Antibody variants against a nitrile hydratase alpha domain protein

The target was the nitrile hydratase alpha/thiocyanate hydrolase gamma domain-containing protein from Paenibacillaceae, or possibly one domain of it: MSKGEQLRQQIIQKAWADPAFKQLLLSDPRKALKEAFQIDVPPHIQLETLEETDSRYYLVIPPNPSTAIRNASDANVRAEW

The starting antibody Fv, numbered sequentially along each chain (H: heavy, L: light, no prefix for the target), was: VH: EVTLKESGPALVKPTQTLTLTCTFSGFSLSTSGVGVGWIRQPPGKALEWLANIMSSDKKYYNPSLKNRLTISKDTSKNQVVLTMTNMDPVDTATYYCARIFASSFAVWGQGTMVTVSS VL: DIQMTQSPSSLSASVGDRVTITCLASEDIFSFLAWYQQKPGKAPKLLIYAADNLYSGVPSRFSGSGSGTDYTLTISSLQPEDFATYYCQQNLLRPFTFGGGTKVEIK

In silico complex, binder last:
């Protein structure tokens, strides 16, 4: 499991365990990550969080790697989180 | 330099309400990601977490004490206040406030001893 | 509630020894664990956060490791100023519980 996947798992586990963190994560994820993890999300990154339910799911479509700037890694980039 | 100091009464009678003030310097609760927590330690015993307040104004309480605790902040005075109702001799402890960093307690005050007895 | 069990409750060691302290959580805490050092009559000091991150100003002889329910604090070469009581704390789930402590004494 990569460090990025480990962090994503920790964020999800904290949200499940801590309703106050979850509320902040959904309304202001930049502030939530700073409070719980001391993570500074760069200001040019727009970060949104979405909550799935048993009747609402999200299919995330990442940028097409064939049209991206040719600085993509050699790994198969997964849709983030 | 980050410092915190607890103030309040050293002696409280059973059933009374304890009010403790944490006065700090070197950081502000207007800064994102900052928080202050309260922890107590009975003489010769382990630490017990009481409550946290974050710059976002999110408040966290120990569930076993939730009905007895209230935490608030005054950002302009660099203060956090903890109120604990219905004090009992088992609540005798040293009470600490501490600056929160990555969900952990990075810098602690010196502590204030509170004795609850009739 | 998540119970945190520290072992041993006390130990005796000499300067220069490698010291290992264990903390067991009653359920997976996903590395939401901190280590603190406390000397008599003094407030605790943070050593390690998020299981394995060394806090600023803490000597490099201190390290944290572990995952899941099992976590370890290691002092690679014990110094005279390291004789203290050490506490772990989980900060995943309220109440954010501390272990019972491990007292490290002069042998």
């Amino acid at each position: 499991m990569s460090k990025g996947e480990q962090l994503r798992q920790q964020i999800i586990q904290k949200a499940w365990a801590d309703p106050a963190f979850k509320q902040l994560l959904l309304s202001d994820p930049r502030k939530a990550l700073k409070e719980a993890f001391q993570i500074d999300v760069p200001p040019h990154i727009q970060l949104e969080t979405l909550e799935e339910t048993d009747s609402r799911y999200y299919l995330v479509i990442p940028p097409n790697p064939s049209t991206a700037i040719r600085n993509a890694s050699d790994a198969n980039v997964r849709a983030e989180w | 330099e980050v410092t915190l100091k607890e103030s309040g009464p050293a002696l409280v009678k059973p059933t009374q309400t304890l009010t403790l003030t944490c006065t700090f310097s070197g950081f502000s609760l207007s800064t994102s990601g900052v928080g202050v927590g309260w922890i107590r330690q009975p003489p010769g015993k382990a630490l017990e977490w009481l409550a946290n307040i974050m710059s976002s104004d999110k408040k966290y309480y120990n569930p076993s004490l939730k009905n007895r605790l209230t935490i608030s902040k005054d950002t302009s005075k660099n203060q956090v206040v903890l109120t604990m109702t219905n004090m009992d001799p088992v609540d005798t402890a040293t009470y600490y406030c501490a600056r929160i960093f990555a969900s952990s307690f990075a810098v602690w005050g010196q502590g204030t001893m509170v004795t609850v007895s009739s | 509630d998540i119970q945190m069990t520290q072992s041993p409750s006390s130990l005796s060691a000499s300067v220069g020894d490698r010291v290992t302290i264990t903390c067991l959580a009653s359920e997976d805490i996903f590395s939401f664990l901190a280590w603190y050092q406390q000397k008599p009559g003094k407030a605790p000091k943070l050593l390690i956060y998020a299981a394995d991150n060394l806090y600023s100003g803490v000597p490099s002889r201190f390290s944290g490791s572990g995952s899941g329910t099992d976590y370890t604090l290691t002092i690679s070469s014990l110094q005279p100023e390291d004789f203290a009581t050490y506490y772990c704390q989980q900060n995943l789930l309220r109440p954010f519980t501390f272990g019972g402590g491990t007292k490290v004494e002069i042998k």

All structures and binding changes described here were computed by a predictive model, not measured.

The first mutant changed H:Met54 to Lys in CDR-H2, where the methionine lay against Glu35. Predicted affinity fell sharply relative to the parent, the best design so far. The mutant could not be placed reliably on the target, so no contacts explained the loss, but an opposite charge near Glu35 was apparently no substitute for methionine's packing.

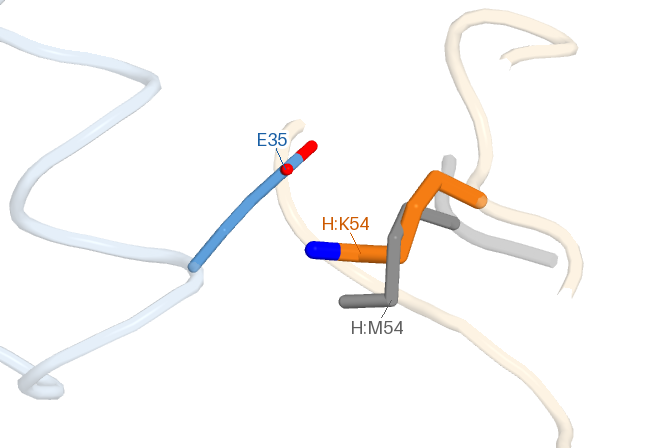
H:Met54 to Lys is overlaid on the parent's pose, with the old side chain gray, the new one orange and the target's Glu35 blue. Here and below, any dashes link polar atoms that lie close in one sampled model; the text follows the consensus of the predictions, so the two can differ.

In CDR-H3, H:Ser103 to Val replaced a side chain that hydrogen-bonded to the backbone of Ala36. The edit was predicted to be strongly deleterious. No dependable binding geometry emerged, though valine's branching close to the backbone may have suited this loop poorly.

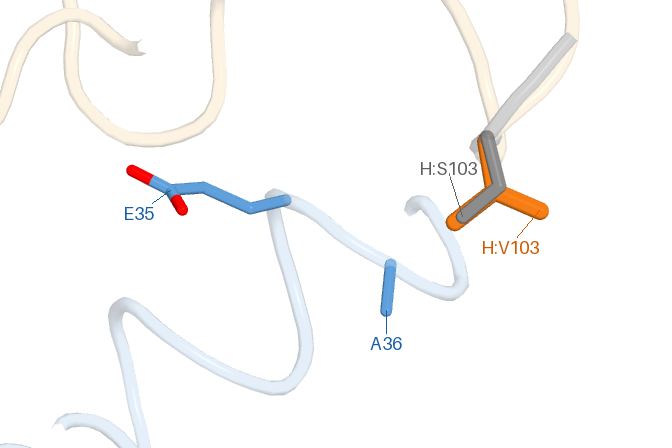
H:Ser103 to Val is shown on the parent's pose beside Glu35 and Ala36.

The next mutant combined H:Ser32 to Arg, H:Ala102 to Leu and L:Asn91 to Gly. The CDR-H1 serine had grazed Lys31 and Lys34, the CDR-H3 alanine had rested on Phe37 and Gln38, and the CDR-L3 asparagine had made a backbone hydrogen bond to Lys14. Predicted affinity fell steeply. The complex was too uncertain to read; an arginine near two lysines may have been repelled, but no edit could be singled out.

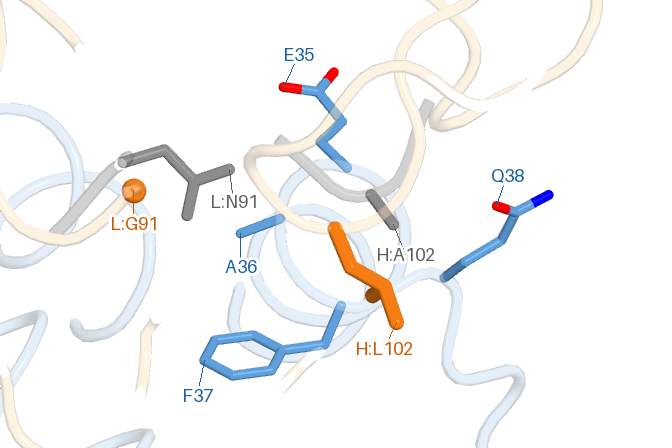
H:Ala102 to Leu and L:Asn91 to Gly appear with Glu35, Ala36, Phe37 and Gln38.

H:Met54 to Trp and H:Lys58 to Asn in CDR-H2 were joined by L:Phe96 to Pro in CDR-L3. The old residues had, respectively, packed against Glu35, hydrogen-bonded to Gln23 and brushed Lys14. Together the edits were predicted to be deleterious. Without a trustworthy pose, the cause remained open.

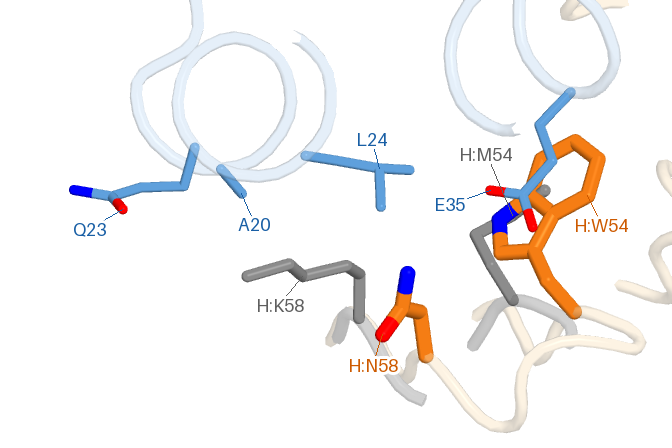
H:Lys58 to Asn and H:Met54 to Trp are drawn with Ala20, Gln23, Leu24 and Glu35.

H:Gly33 to Glu added a side chain in CDR-H1, where glycine had made a backbone hydrogen bond to Gln38. Predicted affinity rose, and this mutant became the parent. The glutamate lay against Lys34, while H:Ser55 gained a hydrogen bond to Glu35 and H:Lys58 gained contact with Ala20. An acid plausibly suited the lysines of this helix, although no salt bridge appeared and the benefit may have come through CDR-H2.

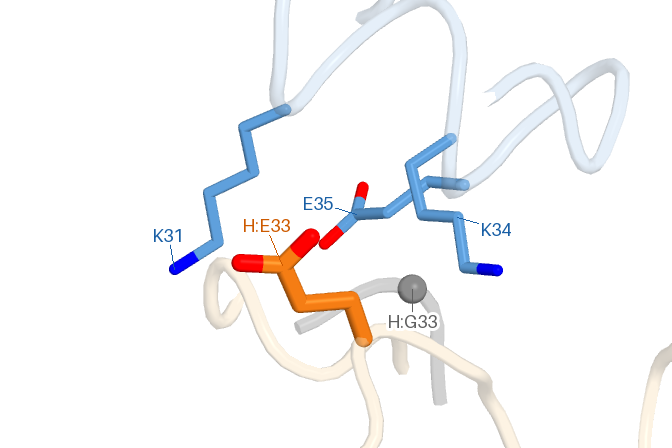
H:Gly33 to Glu is shown with Lys31, Lys34 and Glu35.

H:Lys58 to Leu exchanged the CDR-H2 residue that now touched Ala20 and hydrogen-bonded to Gln23. The edit was predicted to be strongly beneficial and was carried forward alongside H:Glu33. Leucine gave up the hydrogen bond and settled against both Ala20 and Leu24, while H:Ser56 lost contact with Leu24. These two target residues formed a nonpolar patch one helical turn apart, which a hydrocarbon side chain probably covered at less cost than a charged lysine.

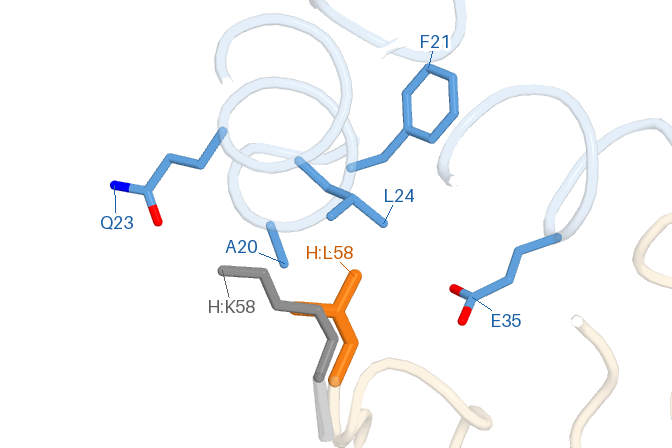
H:Lys58 to Leu appears among Ala20, Phe21, Gln23, Leu24 and Glu35.

In CDR-L1, L:Phe32 to Tyr added a hydroxyl to a ring nestled against Gln10, Lys14 and Phe37. Predicted affinity fell by a wide margin. Tyrosine kept those contacts and even hydrogen-bonded to the Gln10 backbone. However, L:Asn91 and L:Leu92 lost their backbone hydrogen bonds to Lys14, and L:Leu92 traded its packing on Lys14 for Gln13. Accommodating the hydroxyl seemed to disturb the fit of neighboring CDR-L3.

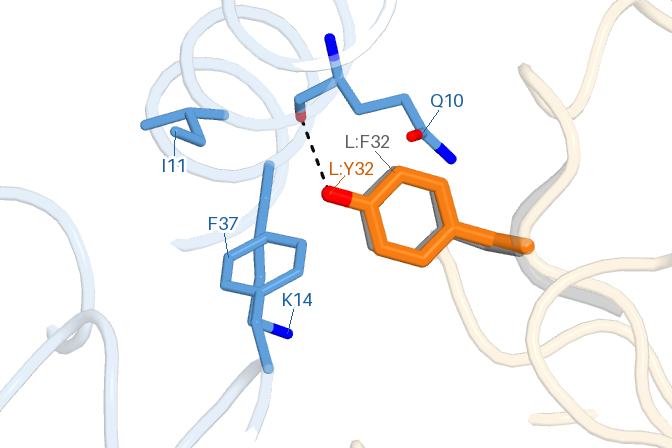
L:Phe32 to Tyr is drawn with Gln10, Ile11, Lys14 and Phe37.

H:Tyr60 to Ile altered a CDR-H2 residue that both lay against Asp18 and hydrogen-bonded to it. A large fall in predicted affinity followed. Isoleucine only skimmed Asp18 and Ala20, probably because it lacked the ring's reach and had no hydroxyl to offer the carboxylate.

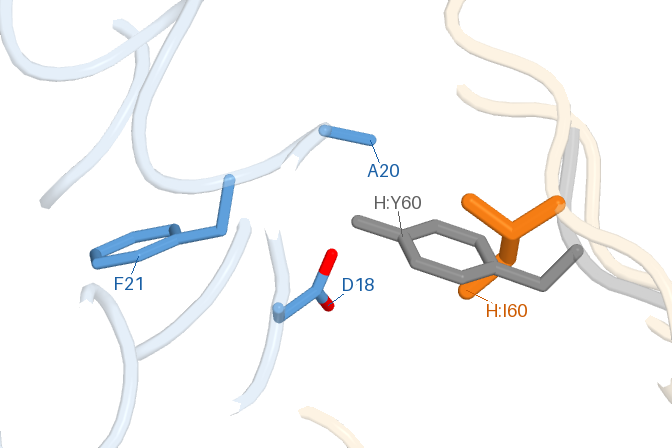
H:Tyr60 to Ile is shown beside Asp18, Ala20 and Phe21.

H:Ser103 to Asn put an amide in place of the hydroxyl bonded to the Ala36 backbone. This was predicted to be highly deleterious. Asparagine preserved that bond, and H:Ser55 gained a backbone hydrogen bond to Glu35, but Lys14 lost its bonds with L:Asn91 and L:Leu92 and its packing with the latter. The cost of this heavy-chain edit may therefore have arisen at the light chain.

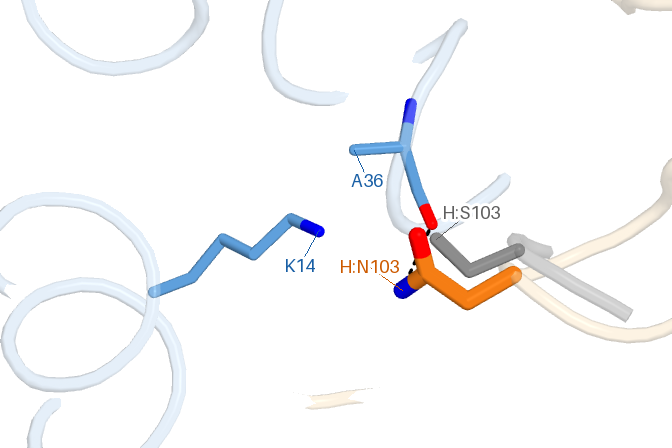
H:Ser103 to Asn appears with Lys14 and Ala36.

H:Ser103 to Asp placed a charge at the same contact with Ala36. Predicted affinity fell sharply. Aspartate formed a salt bridge with Lys14, touched Ala36 and bonded backbone to backbone with Glu35; L:Arg94 also paired with Asp18, and H:Tyr60 bonded to Glu35. Meanwhile H:Ser55 and H:Ser56 lost their hydrogen bonds to Glu35, suggesting that new salt bridges could not repay a rearranged CDR-H2.

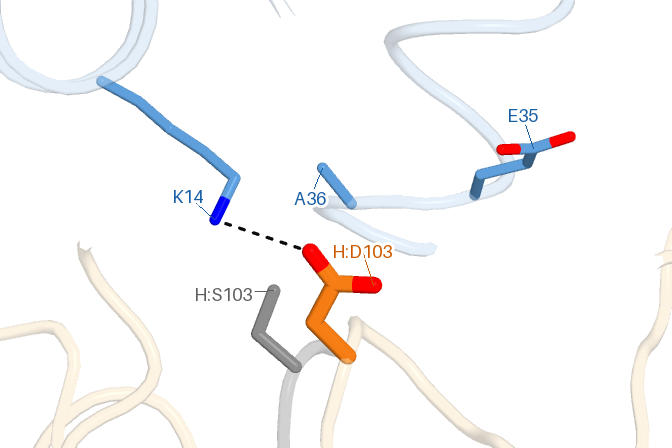
H:Ser103 to Asp is drawn with Lys14, Glu35 and Ala36.

Another mutant carried H:Glu33 to Tyr, L:Phe30 to His and L:Phe32 to Ser. In the parent, the glutamate touched Lys34 and Glu35 and made a backbone bond to Gln38. In CDR-L1, L:Phe30 covered Gln9 and Gln13 with a backbone bond to Gln10, and L:Phe32 met Gln10, Lys14 and Phe37. The combination was predicted to be strongly deleterious. Tyrosine lay along Lys31 and Lys34 and kept the Gln38 bond, histidine packed and hydrogen-bonded only with Gln13, and serine found no lasting contact. L:Leu92 also reached Gln13 and lost its bond to Lys14. Reduced aromatic coverage by CDR-L1 was a plausible cause, though not an isolated one.

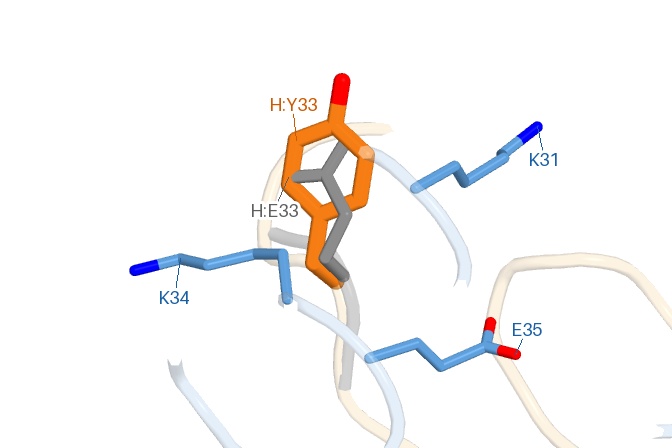
H:Glu33 to Tyr is shown with Lys31, Lys34 and Glu35.

H:Ser55 to Asn, H:Tyr60 to Ile and L:Ser31 to Gly were made together. The two CDR-H2 residues had hydrogen-bonded to Glu35 and Asp18, respectively, and the CDR-L1 serine had just reached Gln10. Predicted affinity fell far below the parent's. The pose was unresolved, but the isoleucine edit had already been very costly alone and might have sufficed.

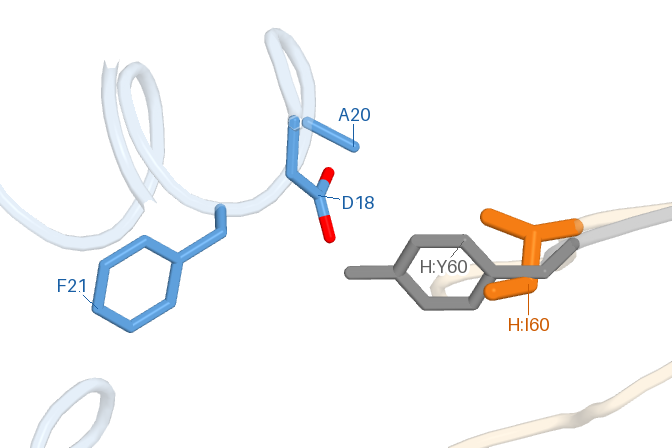
H:Tyr60 to Ile is overlaid on the parent's pose near Asp18, Ala20 and Phe21.

In CDR-L3, L:Leu93 to Ile reshaped a side chain resting on Ala17. The edit was predicted to be neutral and was not kept. Contact with Ala17 became marginal, and L:Asn91 and L:Leu92 lost their backbone bonds to Lys14. Those bonds alone thus seemed insufficient to explain the earlier large falls, in which the lost packing of L:Leu92 may have mattered more.

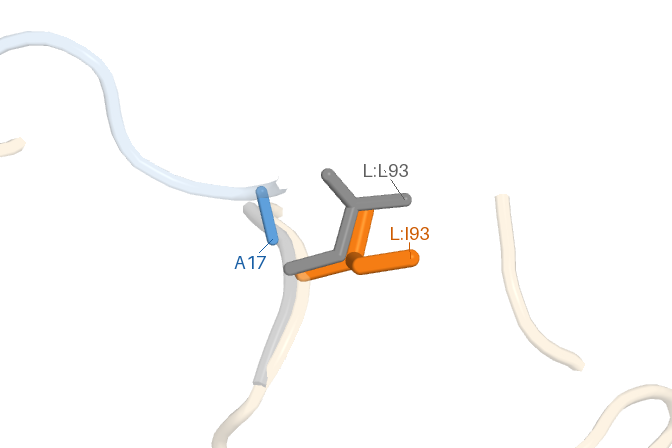
L:Leu93 to Ile appears beside Ala17.

H:Ala102 to Ile enlarged a CDR-H3 residue that touched Gln38. Predicted affinity fell. Isoleucine reached Phe37 as well, but H:Ser103 lost its bond to Ala36 and CDR-L3 lost its backbone bonds to Lys14. The added bulk probably pushed its neighbors out of position.

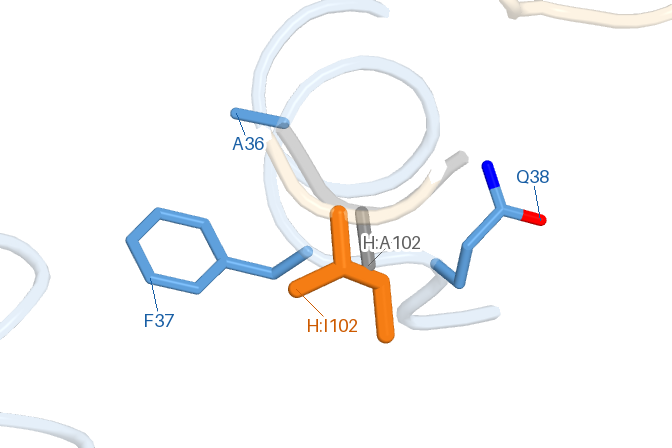
H:Ala102 to Ile is drawn with Ala36, Phe37 and Gln38.

H:Val34 to Leu in CDR-H1 accompanied H:Tyr60 to Val and L:Ser31 to Gln. The original valine and serine had made only glancing contact with Gln38 and Gln10, whereas the tyrosine had engaged Asp18. The set was predicted to be highly deleterious. H:Leu34 stayed peripheral and L:Gln31 hydrogen-bonded to Gln6, but H:Val60 scarcely reached Asp18 or Ala20, and H:Ser56 replaced H:Leu58 against Leu24. This was consistent with a need for tyrosine at H:60, although the edits were not separated.

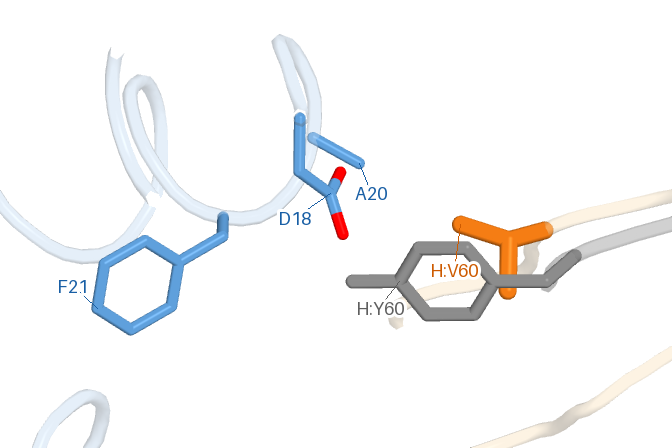
H:Tyr60 to Val is shown with Asp18, Ala20 and Phe21.

H:Glu33 to Gly was combined with H:Ser103 to Tyr and L:Leu93 to Asp. The glutamate had contacted Lys34, Glu35 and Gln38, the serine had bonded to the Ala36 backbone, and the leucine had lain on Ala17. Predicted affinity rose, and all three edits were kept. Glycine retained the backbone bond to Gln38, aspartate still touched Ala17, and tyrosine packed against Lys14 and Ala36. H:Ser56 regained Leu24, while H:Ser55 lost its bond to Glu35. A ring spanning two target helices may have supplied packing that the other replacements at H:103 could not, but the gain belonged to the combination.

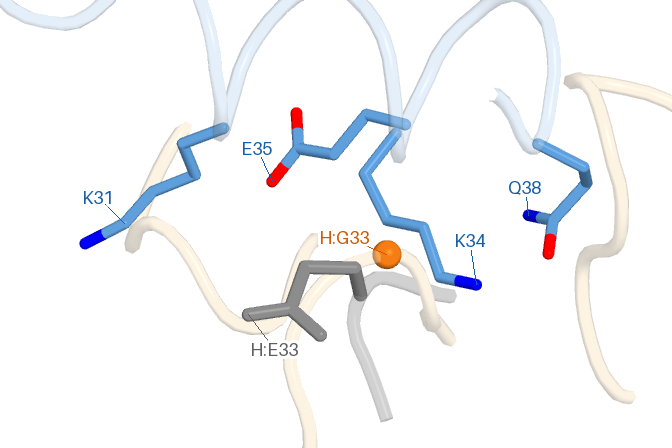
H:Glu33 to Gly appears with Lys31, Lys34, Glu35 and Gln38.

That mutant was the best overall, with a confidently modelled interface and a predicted affinity far above that of the starting design. Its net edits were H:Lys58 to Leu, H:Ser103 to Tyr and L:Leu93 to Asp, giving: VH: EVTLKESGPALVKPTQTLTLTCTFSGFSLSTSGVGVGWIRQPPGKALEWLANIMSSDLKYYNPSLKNRLTISKDTSKNQVVLTMTNMDPVDTATYYCARIFAYSFAVWGQGTMVTVSS VL: DIQMTQSPSSLSASVGDRVTITCLASEDIFSFLAWYQQKPGKAPKLLIYAADNLYSGVPSRFSGSGSGTDYTLTISSLQPEDFATYYCQQNLDRPFTFGGGTKVEIK

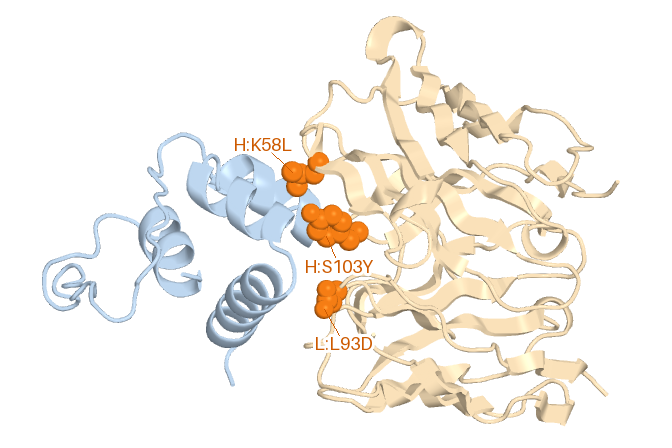
The whole final complex is shown with the target pale blue, the binder pale orange and the side chains that differ from the start as orange spheres.

The predictions favored a nonpolar side chain at H:58 over Ala20 and Leu24, where leucine gave the clearest single gain. They also favored H:Tyr60 reaching Asp18, phenylalanine at L:32 against Gln10, Lys14 and Phe37, and H:Met54 beside the hydrogen-bonding H:Ser56 at Glu35. L:Phe30 on Gln9 and Gln13, L:Asn91 and L:Leu92 at Lys14, and H:Phe101 on Gln38 also carried the interface, though none was varied alone. Small alanine was preferred at H:102. H:103 accepted serine or, with its companion edits, tyrosine, while H:33 and L:93 allowed more than one kind of side chain.

The predictions disfavored lysine at H:54, branched aliphatic residues at H:60, added bulk at H:102, tyrosine at L:32, and valine, asparagine or aspartate at H:103. An extra hydrogen bond or salt bridge did not improve predicted affinity when it came at the expense of the packing around Lys14 or the CDR-H2 hold on Glu35.